# Substitutions in a nanobody directed at a Streptomyces SsgA family regulator

A methionine, set in a strand among histidine and aspartate residues, marked the site examined on the target, an SsgA family sporulation/cell division regulator from Streptomyces. The site also took in neighbouring strands, a loop and a helix bearing arginines.

Target sequence: MKSCVDHMLDMELVSPLGVRVVVPTQLLYRTQDPLAVELLFHNSVHGLTPWIFARDLLTEGTRTPSGSGDVRIWPTGSRPTSLLHLLLSSPHGSAHLTAPLPAVERWLCRTYRLVPPGSESDALDLDTDLGRFLDGGR

The binder was a nanobody (VHH) of 118 residues, with this starting sequence: QVQLVETGGGLVQPGGSLKLSCAASGSSISTYTLGWYRQAPGKQRELVATMTASGYTFSEDSVKGRFTISRDNAKNTVYLQMNSLKPEDTAVYYCNAYDDDTDEEDYWGQGTQVTVSS

Predicted structure:
């Protein structure tokens, strides 16, 4: 059976001029793509902008700087006001966002309760995951 | 600590309307992200609509245009206006609240039953 762990939170866009821009963001994890997380950034002009990257990259970024290239993630500060930073790059430019680190950690914890670390390949079995597929029949 | 109590559920005919209320007590919900979830028999609980503290709203595609989430911070209450109800909307509806700027776990109500049947 398909499952999803989602969470809506407000991120902030970091501006060189110190202007705070709130970016409502949906965090999505789906068992059909168990190695990845999806961040849906709400842009009032263009709607939802998806970014998809490795769950483990995000998790690593909650503890120490992670990523190289299009997605870079690092933590700052201490609880409860600690922040997670995301630097997202594309050919059209880059965006630097911050999120409450504890909230991202709690959401990640929910995703790992659903699909534990090291169990992702079981969810990806192309034979329709014999146990999960047969659960309703056997 | 926040306590959530849903009201407003009931039996309604297809095409009808209901307005659910979720009264919060214990603390102000003005900084909280608020949500409505539903669970039909034998199914997983699913998000219906959510509203962030900044006022941004999101609704699942199956209810978009029919259901509207709103809040009244003065009454410490969140609402779900449900229009054009269909039999597939039959479920127990739950109120949810969380504040991402704290280490608090989510708060949940006990749920209110909505039944859409002729």
């Amino acid at each position: 059976m398909k499952s999803c762990v989602d969470h809506m939170l407000d991120m902030e866009l970091v501006s060189p001029l110190g202007v705070r821009v709130v970016v409502p963001t949906q965090l999505l994890y789906r068992t059909q793509d168990p190695l990845a997380v999806e961040l849906l950034f709400h842009n009032s002009v263009h709607g939802l902008t998806p970014w998809i990257f490795a769950r483990d990259l995000l998790t690593e970024g909650t503890r120490t700087p992670s990523g190289s290239g299009d997605v870079r993630i690092w933590p700052t500060g201490s609880r409860p006001t600690s922040l997670l930073h995301l630097l997202l790059s594309s050919p059209h430019g880059s965006a630097h966002l911050t999120a409450p680190l504890p909230a991202v950690e709690r959401w990640l914890c929910r995703t790992y309760r659903l699909v534990p670390p090291g169990s992702e390949s079981d969810a990806l079995d192309l034979d329709t995951d014999l146990g999960r597929f047969l659960d309703g029949g056997r | 600590q926040v306590q959530l109590v849903e009201t407003g559920g009931g039996l309604v005919q297809p095409g009808g309307s209901l307005k659910l209320s979720c009264a919060a007590s214990g603390s102000s919900i003005s900084t909280y992200t608020l949500g409505w979830y539903r669970q039909a028999p034998g199914k997983q609980r699913e998000l219906v609509a959510t509203m962030t503290a900044s006022g941004y709203t999101f609704s699942e595609d199956s209810v978009k245009g029919r259901f509207t989430i709103s809040r009244d911070n003065a009454k410490n209450t969140v609402y779900l206006q449900m229009n054009s109800l269909k039999p597939e909307d039959t479920a127990v509806y739950y109120c949810n609240a969380y504040d991402d700027d704290t280490d608090e776990e989510d708060y949940w109500g006990q749920g209110t039953q909505v039944t859409v049947s002729s």

No binding was measured, and every structure and outcome described here is a computed prediction. Residues were numbered sequentially along each chain, not by an antibody scheme. All substitutions were in the binder, and each mutant was made from and compared with the parent sequence, meaning the best design at that point. The starting design could not be placed on the target with confidence.

## 1. T52K and S54N

The CDR2 substitutions T52K and S54N together gave a predicted loss of affinity. They replaced small hydroxyl side chains with a long, positively charged lysine and an amide. Neither the starting design nor the mutant had a reliable binding pose, so contacts could not explain the loss. The starting design remained the parent sequence.

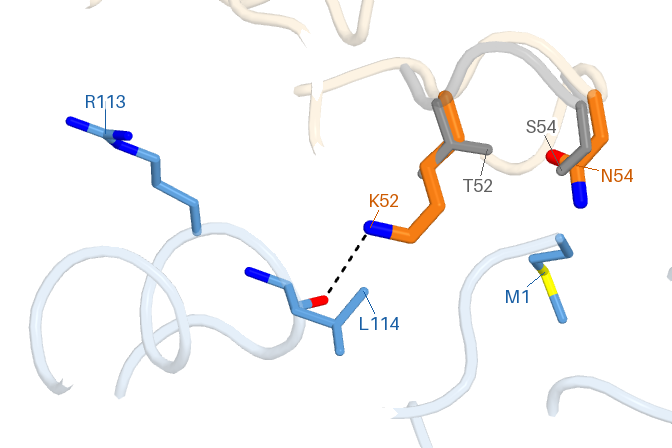
T52K and S54N near target M1, R113 and L114, with the old binder laid onto the new pose; in the close-ups, old side chains are gray, new ones orange and target residues blue. Each close-up shows one of several predicted models, with close polar atoms joined by dashes; only those that persist from model to model count as bonds in the text.

## 2. Y98K and T102P

Predicted affinity fell when Y98K and T102P were introduced into CDR3. Lysine put a positive charge in place of an aromatic ring, while proline restricted the loop backbone. The binder's position on the target was again uncertain, and the effects of the substitutions could not be separated. Neither was kept.

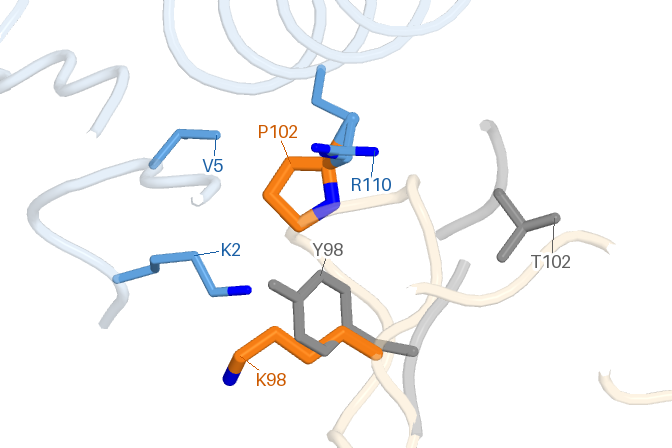
Y98K and T102P with target K2, V5 and R110, the old binder superposed on the new pose.

## 3. S54K and D103S

S54K in CDR2, combined with D103S in CDR3, was predicted to impair binding. No trustworthy pose emerged, and the parent sequence stayed as it was. Like the preceding mutants, this one made the binder's net charge more positive. That may have been unfavorable near the target's arginines, although no reliable contacts were available to support the idea.

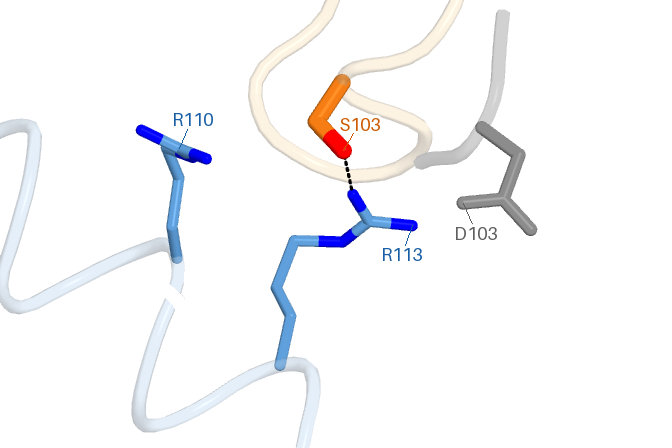
D103S with target R110 and R113, the old binder superposed on the new pose.

## 4. A53V and F58W

The CDR2 pair A53V and F58W produced a predicted gain in affinity. The binder now adopted a pose whose contacts could be interpreted: its W58 packed against target M8, while its V53 only grazed target D10.

A broad indole ring suits the flexible, nonpolar side chain of methionine, and this pairing may have helped to settle the binder. Valine could also have influenced the shape of the loop, however, and neither substitution was tested alone. Both were carried forward.

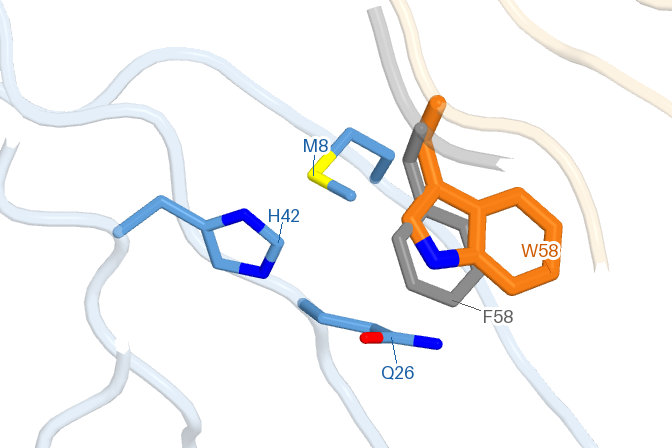
F58W shown with target M8, Q26 and H42.

## 5. D103E

With D103E in CDR3, predicted affinity rose. The binder's aspartate had formed a salt bridge with R79, in a target loop, while lying near the like charge of target E105. Glutamate preserved both features and also packed against R79. Elsewhere, binder Y98 gained a hydrogen bond to the backbone of target W107.

The extra methylene probably let the side chain lie along the arginine without giving up the charge pairing. This mutant became the parent sequence.

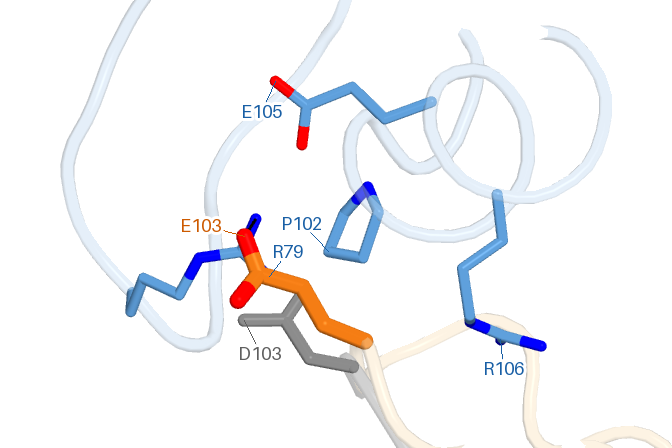
D103E among target R79, P102, E105 and R106.

## 6. T50S

T50S in CDR2 left predicted affinity essentially unchanged. Serine packed against target M8 as threonine had, suggesting that the threonine methyl group was dispensable. Binder L47 gained packing against target D6, and binder W58 against target Q26, while binder Y98 lost its hydrogen bond to the target W107 backbone. These shifts either offset one another or mattered little, and the parent sequence retained threonine.

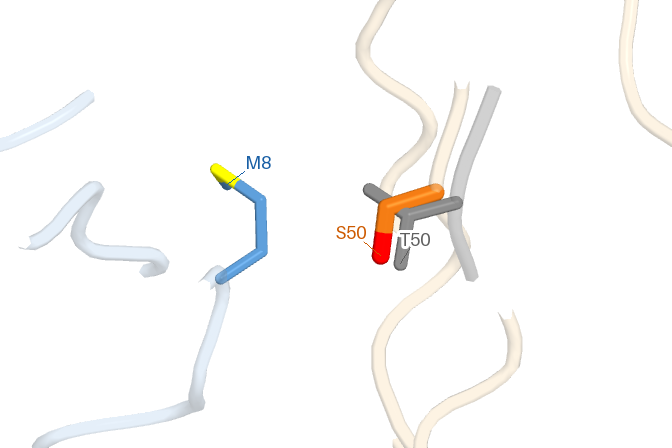
T50S beside target M8.

## 7. Y98E

The CDR3 substitution Y98E brought a large predicted gain in affinity. The tyrosine had packed against target H7, A103 and R106, with hydrogen bonds to target R106 and to the backbone of target A103 and W107. Glutamate kept the packing against H7 and R106 and formed salt bridges with R106 and R110 on the target helix. Binder D106 also gained a salt bridge with target R110.

Target R106 and R110 lay about one helical turn apart, and a carboxylate probably complemented this positive patch better than a neutral ring, even a ring with extensive contacts. Packing of binder L47 against target D6 and binder W58 against target Q26 also appeared, but the same contacts had brought no net benefit in mutant 6. Y98E was carried forward.

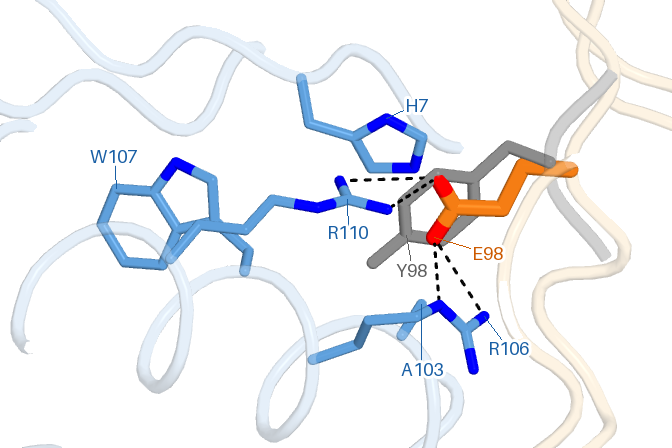
Y98E with target H7, A103, R106, W107 and R110.

## 8. E103D

Restoring the original CDR3 aspartate through E103D made no appreciable difference to predicted binding. The shorter side chain lost its packing against target R79 but kept the salt bridge, and it remained close to target E105. The advantage of glutamate seen in mutant 5 thus appeared to depend on the background, perhaps fading once binder E98 engaged the helix. The parent sequence kept E103.

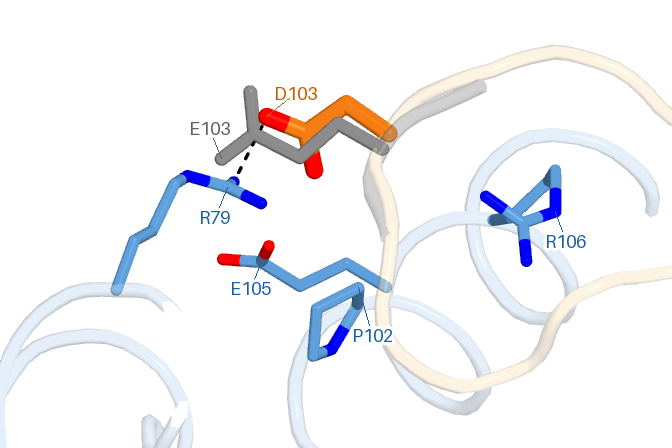
E103D among target R79, P102, E105 and R106.

## 9. T50S and D106P

T50S in CDR2, now paired with D106P in CDR3, was predicted to improve binding. Binder position 50 packed against target M8 before and after the change. At binder position 106, the aspartate's salt bridge with target R110 gave way to proline packing against target R106. Binder E98 also lost its salt bridge with R110, while binder W58 gained packing against target D6.

Proline may have stiffened CDR3 and offered a nonpolar surface to the arginine side chain. The neutral result of T50S alone pointed toward the proline, but that test used an earlier parent sequence, so the gain could be assigned only to the pair. Salt bridges to target R110 were apparently not essential. Both substitutions were retained.

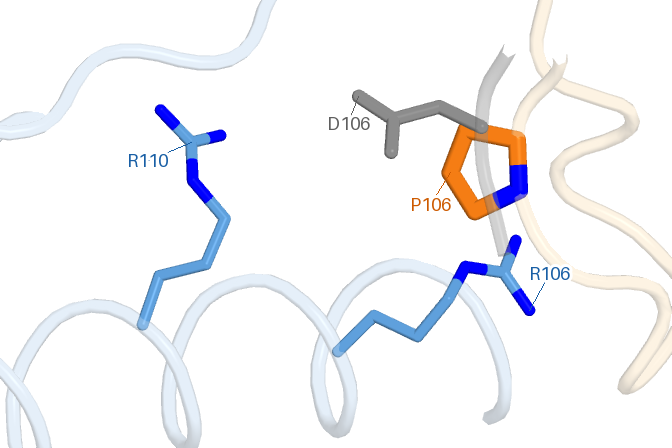
D106P with target R106 and R110.

## 10. S50N and W58L

Predicted affinity fell sharply with S50N and W58L in CDR2. Binder N50 still packed against target M8 and added a hydrogen bond to its backbone. Binder L58 kept contact with target M8 and Q26 but lacked the tryptophan's packing against target D6 and its hydrogen bond to Q26. A hydrogen bond between the binder V53 backbone and target D10 was also lost.

Leucine is smaller than tryptophan and has no side-chain donor, so it probably covered these strands less well. The larger asparagine might also have displaced CDR2 despite its new hydrogen bond. The pair was discarded without the individual effects being resolved.

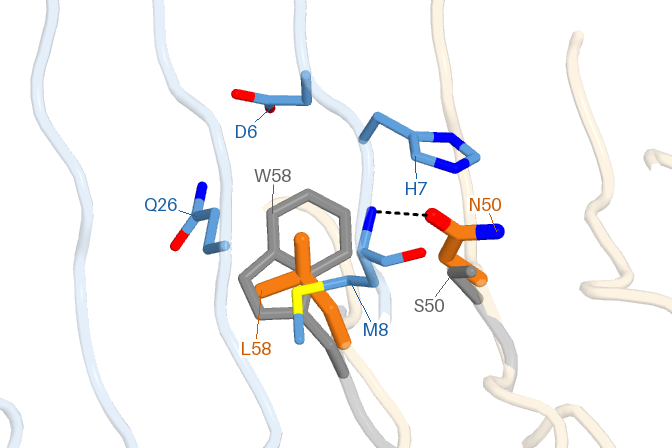
S50N and W58L with target D6, H7, M8 and Q26.

## 11. D99Q

The CDR3 mutant D99Q was predicted to bind about as well as the parent sequence. Both residues hydrogen-bonded to target R106 through their backbone, which may explain why the side-chain charge could be removed. Binder W58 lost its packing against target D6 and its hydrogen bond to target Q26 without evident cost, so the loss of those contacts alone was unlikely to explain mutant 10. D99Q was not adopted.

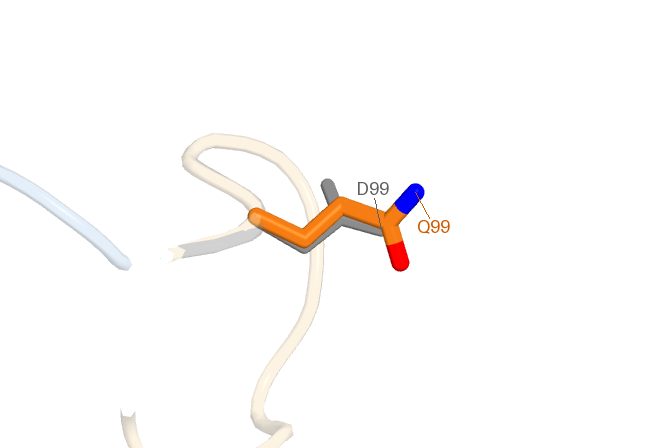
D99Q, with no target residue near enough to be drawn.

## 12. E104T

E104T in CDR3 yielded neither a predicted gain nor a predicted loss. This binder position also reached target R106 through a backbone hydrogen bond, which threonine preserved. The hydrogen bond between binder framework residue Q44 and target S3 disappeared, suggesting that it contributed little. The parent sequence was unchanged.

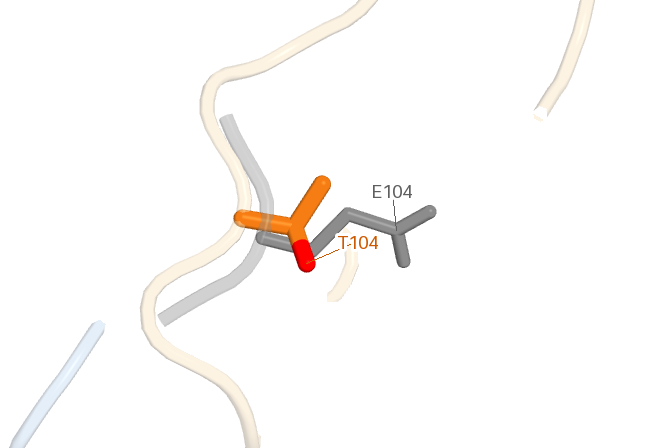
E104T, shown without target residues because none lay close enough.

## 13. E103T

Predicted affinity held steady after E103T in CDR3. In the model of the current parent sequence, binder E103 no longer formed its earlier salt bridge and only brushed target R79, P102 and R106. Threonine made similarly marginal contact with target P102 and R106. The position seemed to have become peripheral, with little need for a negative charge, and glutamate stayed in place.

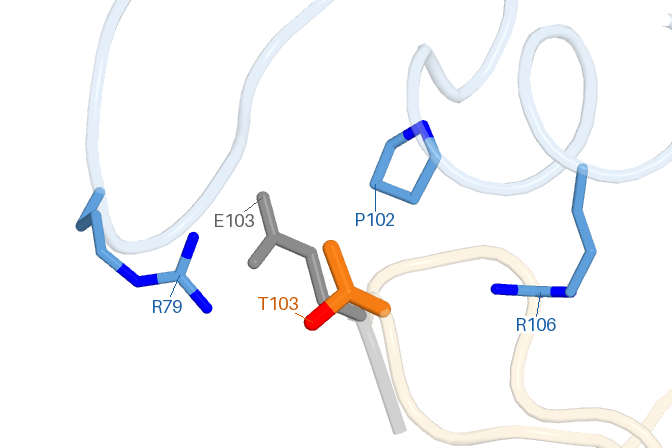
E103T near target R79, P102 and R106.

## 14. T52W and D101M

A predicted loss of affinity followed T52W in CDR2 and D101M in CDR3. Binder T52 had packed against target M8, L9 and D10 and hydrogen-bonded to D10. Tryptophan extended the packing to target P24, T25 and H42, exchanging the D10 hydrogen bond for bonds to the backbone of target L9 and T25. Binder M101 packed against target P100, where aspartate had only skimmed target P80, P100 and P102.

Binder T33 gained packing and a hydrogen bond with target M8, the latter to its backbone. However, binder Y56 lost its packing against M8, and binder L47 and W58 lost theirs against target D6. The added bulk may have created contacts at the expense of a better existing fit, though removal of the charge at binder position 101 could also have contributed. Neither substitution was kept.

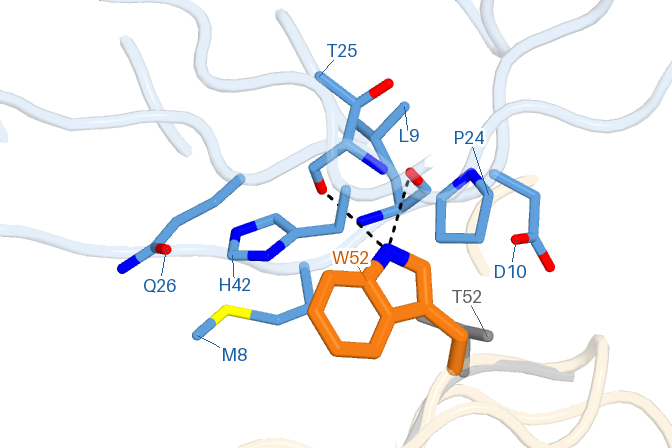
T52W with target M8, L9, D10, P24, T25, Q26 and H42.

## 15. S54N and Y56D

Together, S54N and Y56D in CDR2 were predicted to impair binding severely. In the parent sequence, binder S54 hydrogen-bonded to target D10 through both backbone and side chain. Binder Y56 packed against target M8, P24 and H42 and hydrogen-bonded to H42. The mutant could no longer be positioned reliably, so its contacts were unknown.

Aspartate removed an aromatic surface and would have placed a charge against a largely nonpolar patch, while asparagine may have fitted less well beside target D10. Either could have unsettled the interface, and both were rejected.

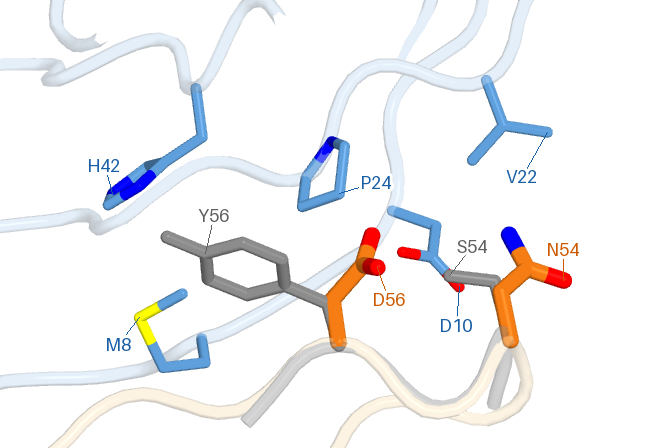
S54N and Y56D with target M8, D10, V22, P24 and H42, the mutant laid onto the earlier design's pose.

## 16. E98F and D100M

E98F and D100M in CDR3 caused a large predicted loss of affinity. Binder E98 had packed against target H7 and R106 and formed a salt bridge with R106. Binder D100 had hydrogen-bonded to target H7, packed against target P100 and A103, and shared a backbone-to-backbone hydrogen bond with A103.

The mutant took up a different pose, in which its F98 packed against target L40 and L48. Its M100 packed against target L28 and hydrogen-bonded through its own backbone to target R30. Replacing both carboxylates with hydrophobic groups probably removed the polar interactions that held CDR3 beside the helix. The parent sequence was retained.

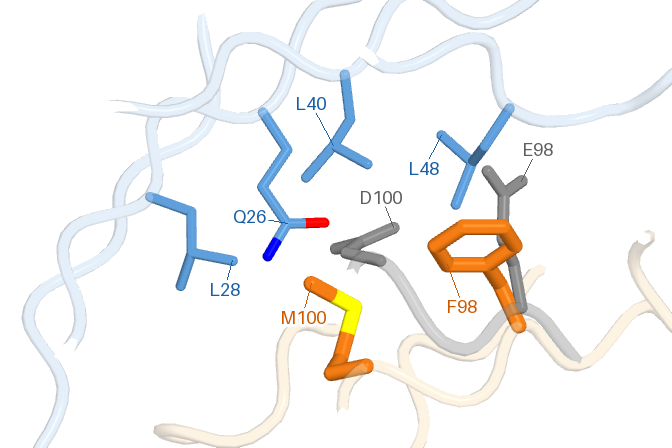
E98F and D100M with target Q26, L28, L40 and L48, the old binder superposed on the new pose.

## Resulting design

The best design overall was mutant 9, which carried T50S, A53V, F58W, Y98E, D103E and D106P. It showed a large predicted gain over the starting design, and its interface was modelled with confidence.

Final sequence: QVQLVETGGGLVQPGGSLKLSCAASGSSISTYTLGWYRQAPGKQRELVASMTVSGYTWSEDSVKGRFTISRDNAKNTVYLQMNSLKPEDTAVYYCNAEDDDTEEEPYWGQGTQVTVSS

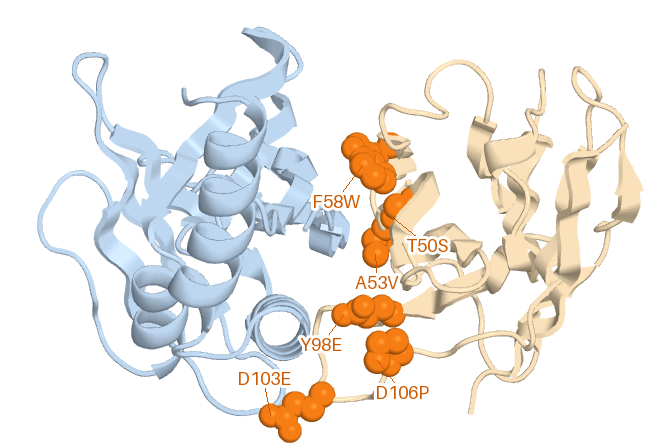
The whole final complex, with the target in pale blue, the binder in pale orange and the side chains that differ from the start as orange spheres.

## What the predictions favored

On the target's strands, the predictions favored aromatic residues at binder positions 56 and 58, with tyrosine and tryptophan packed around target M8. Small side chains completed this surface: serine or threonine at binder position 50, and the hydroxyl-bearing binder T52 and S54, which hydrogen-bonded to target D10. Most of these preferences were inferred from paired substitutions.

At the helix, the clearest preference was for glutamate at binder position 98, paired with target R106. Binder D100 engaged target H7 and A103, while binder P106 packed against target R106. Binder positions 99, 102 and 104 held the same arginine through their backbones. Positions 99 and 104 each tolerated a neutral polar side chain, as did binder position 103 in the final background.

The predictions disfavored mutants that made binder positions 98 and 100 both hydrophobic, removed an aromatic ring at 56 or 58 while introducing asparagine nearby, or added bulk at 52 and 101. Mutants that introduced lysine also fared worse, although their poses were uncertain. Overall, the favored binder combined aromatic cover for target M8, small hydrogen-bonding residues beside target D10 and a well-placed carboxylate facing target R106.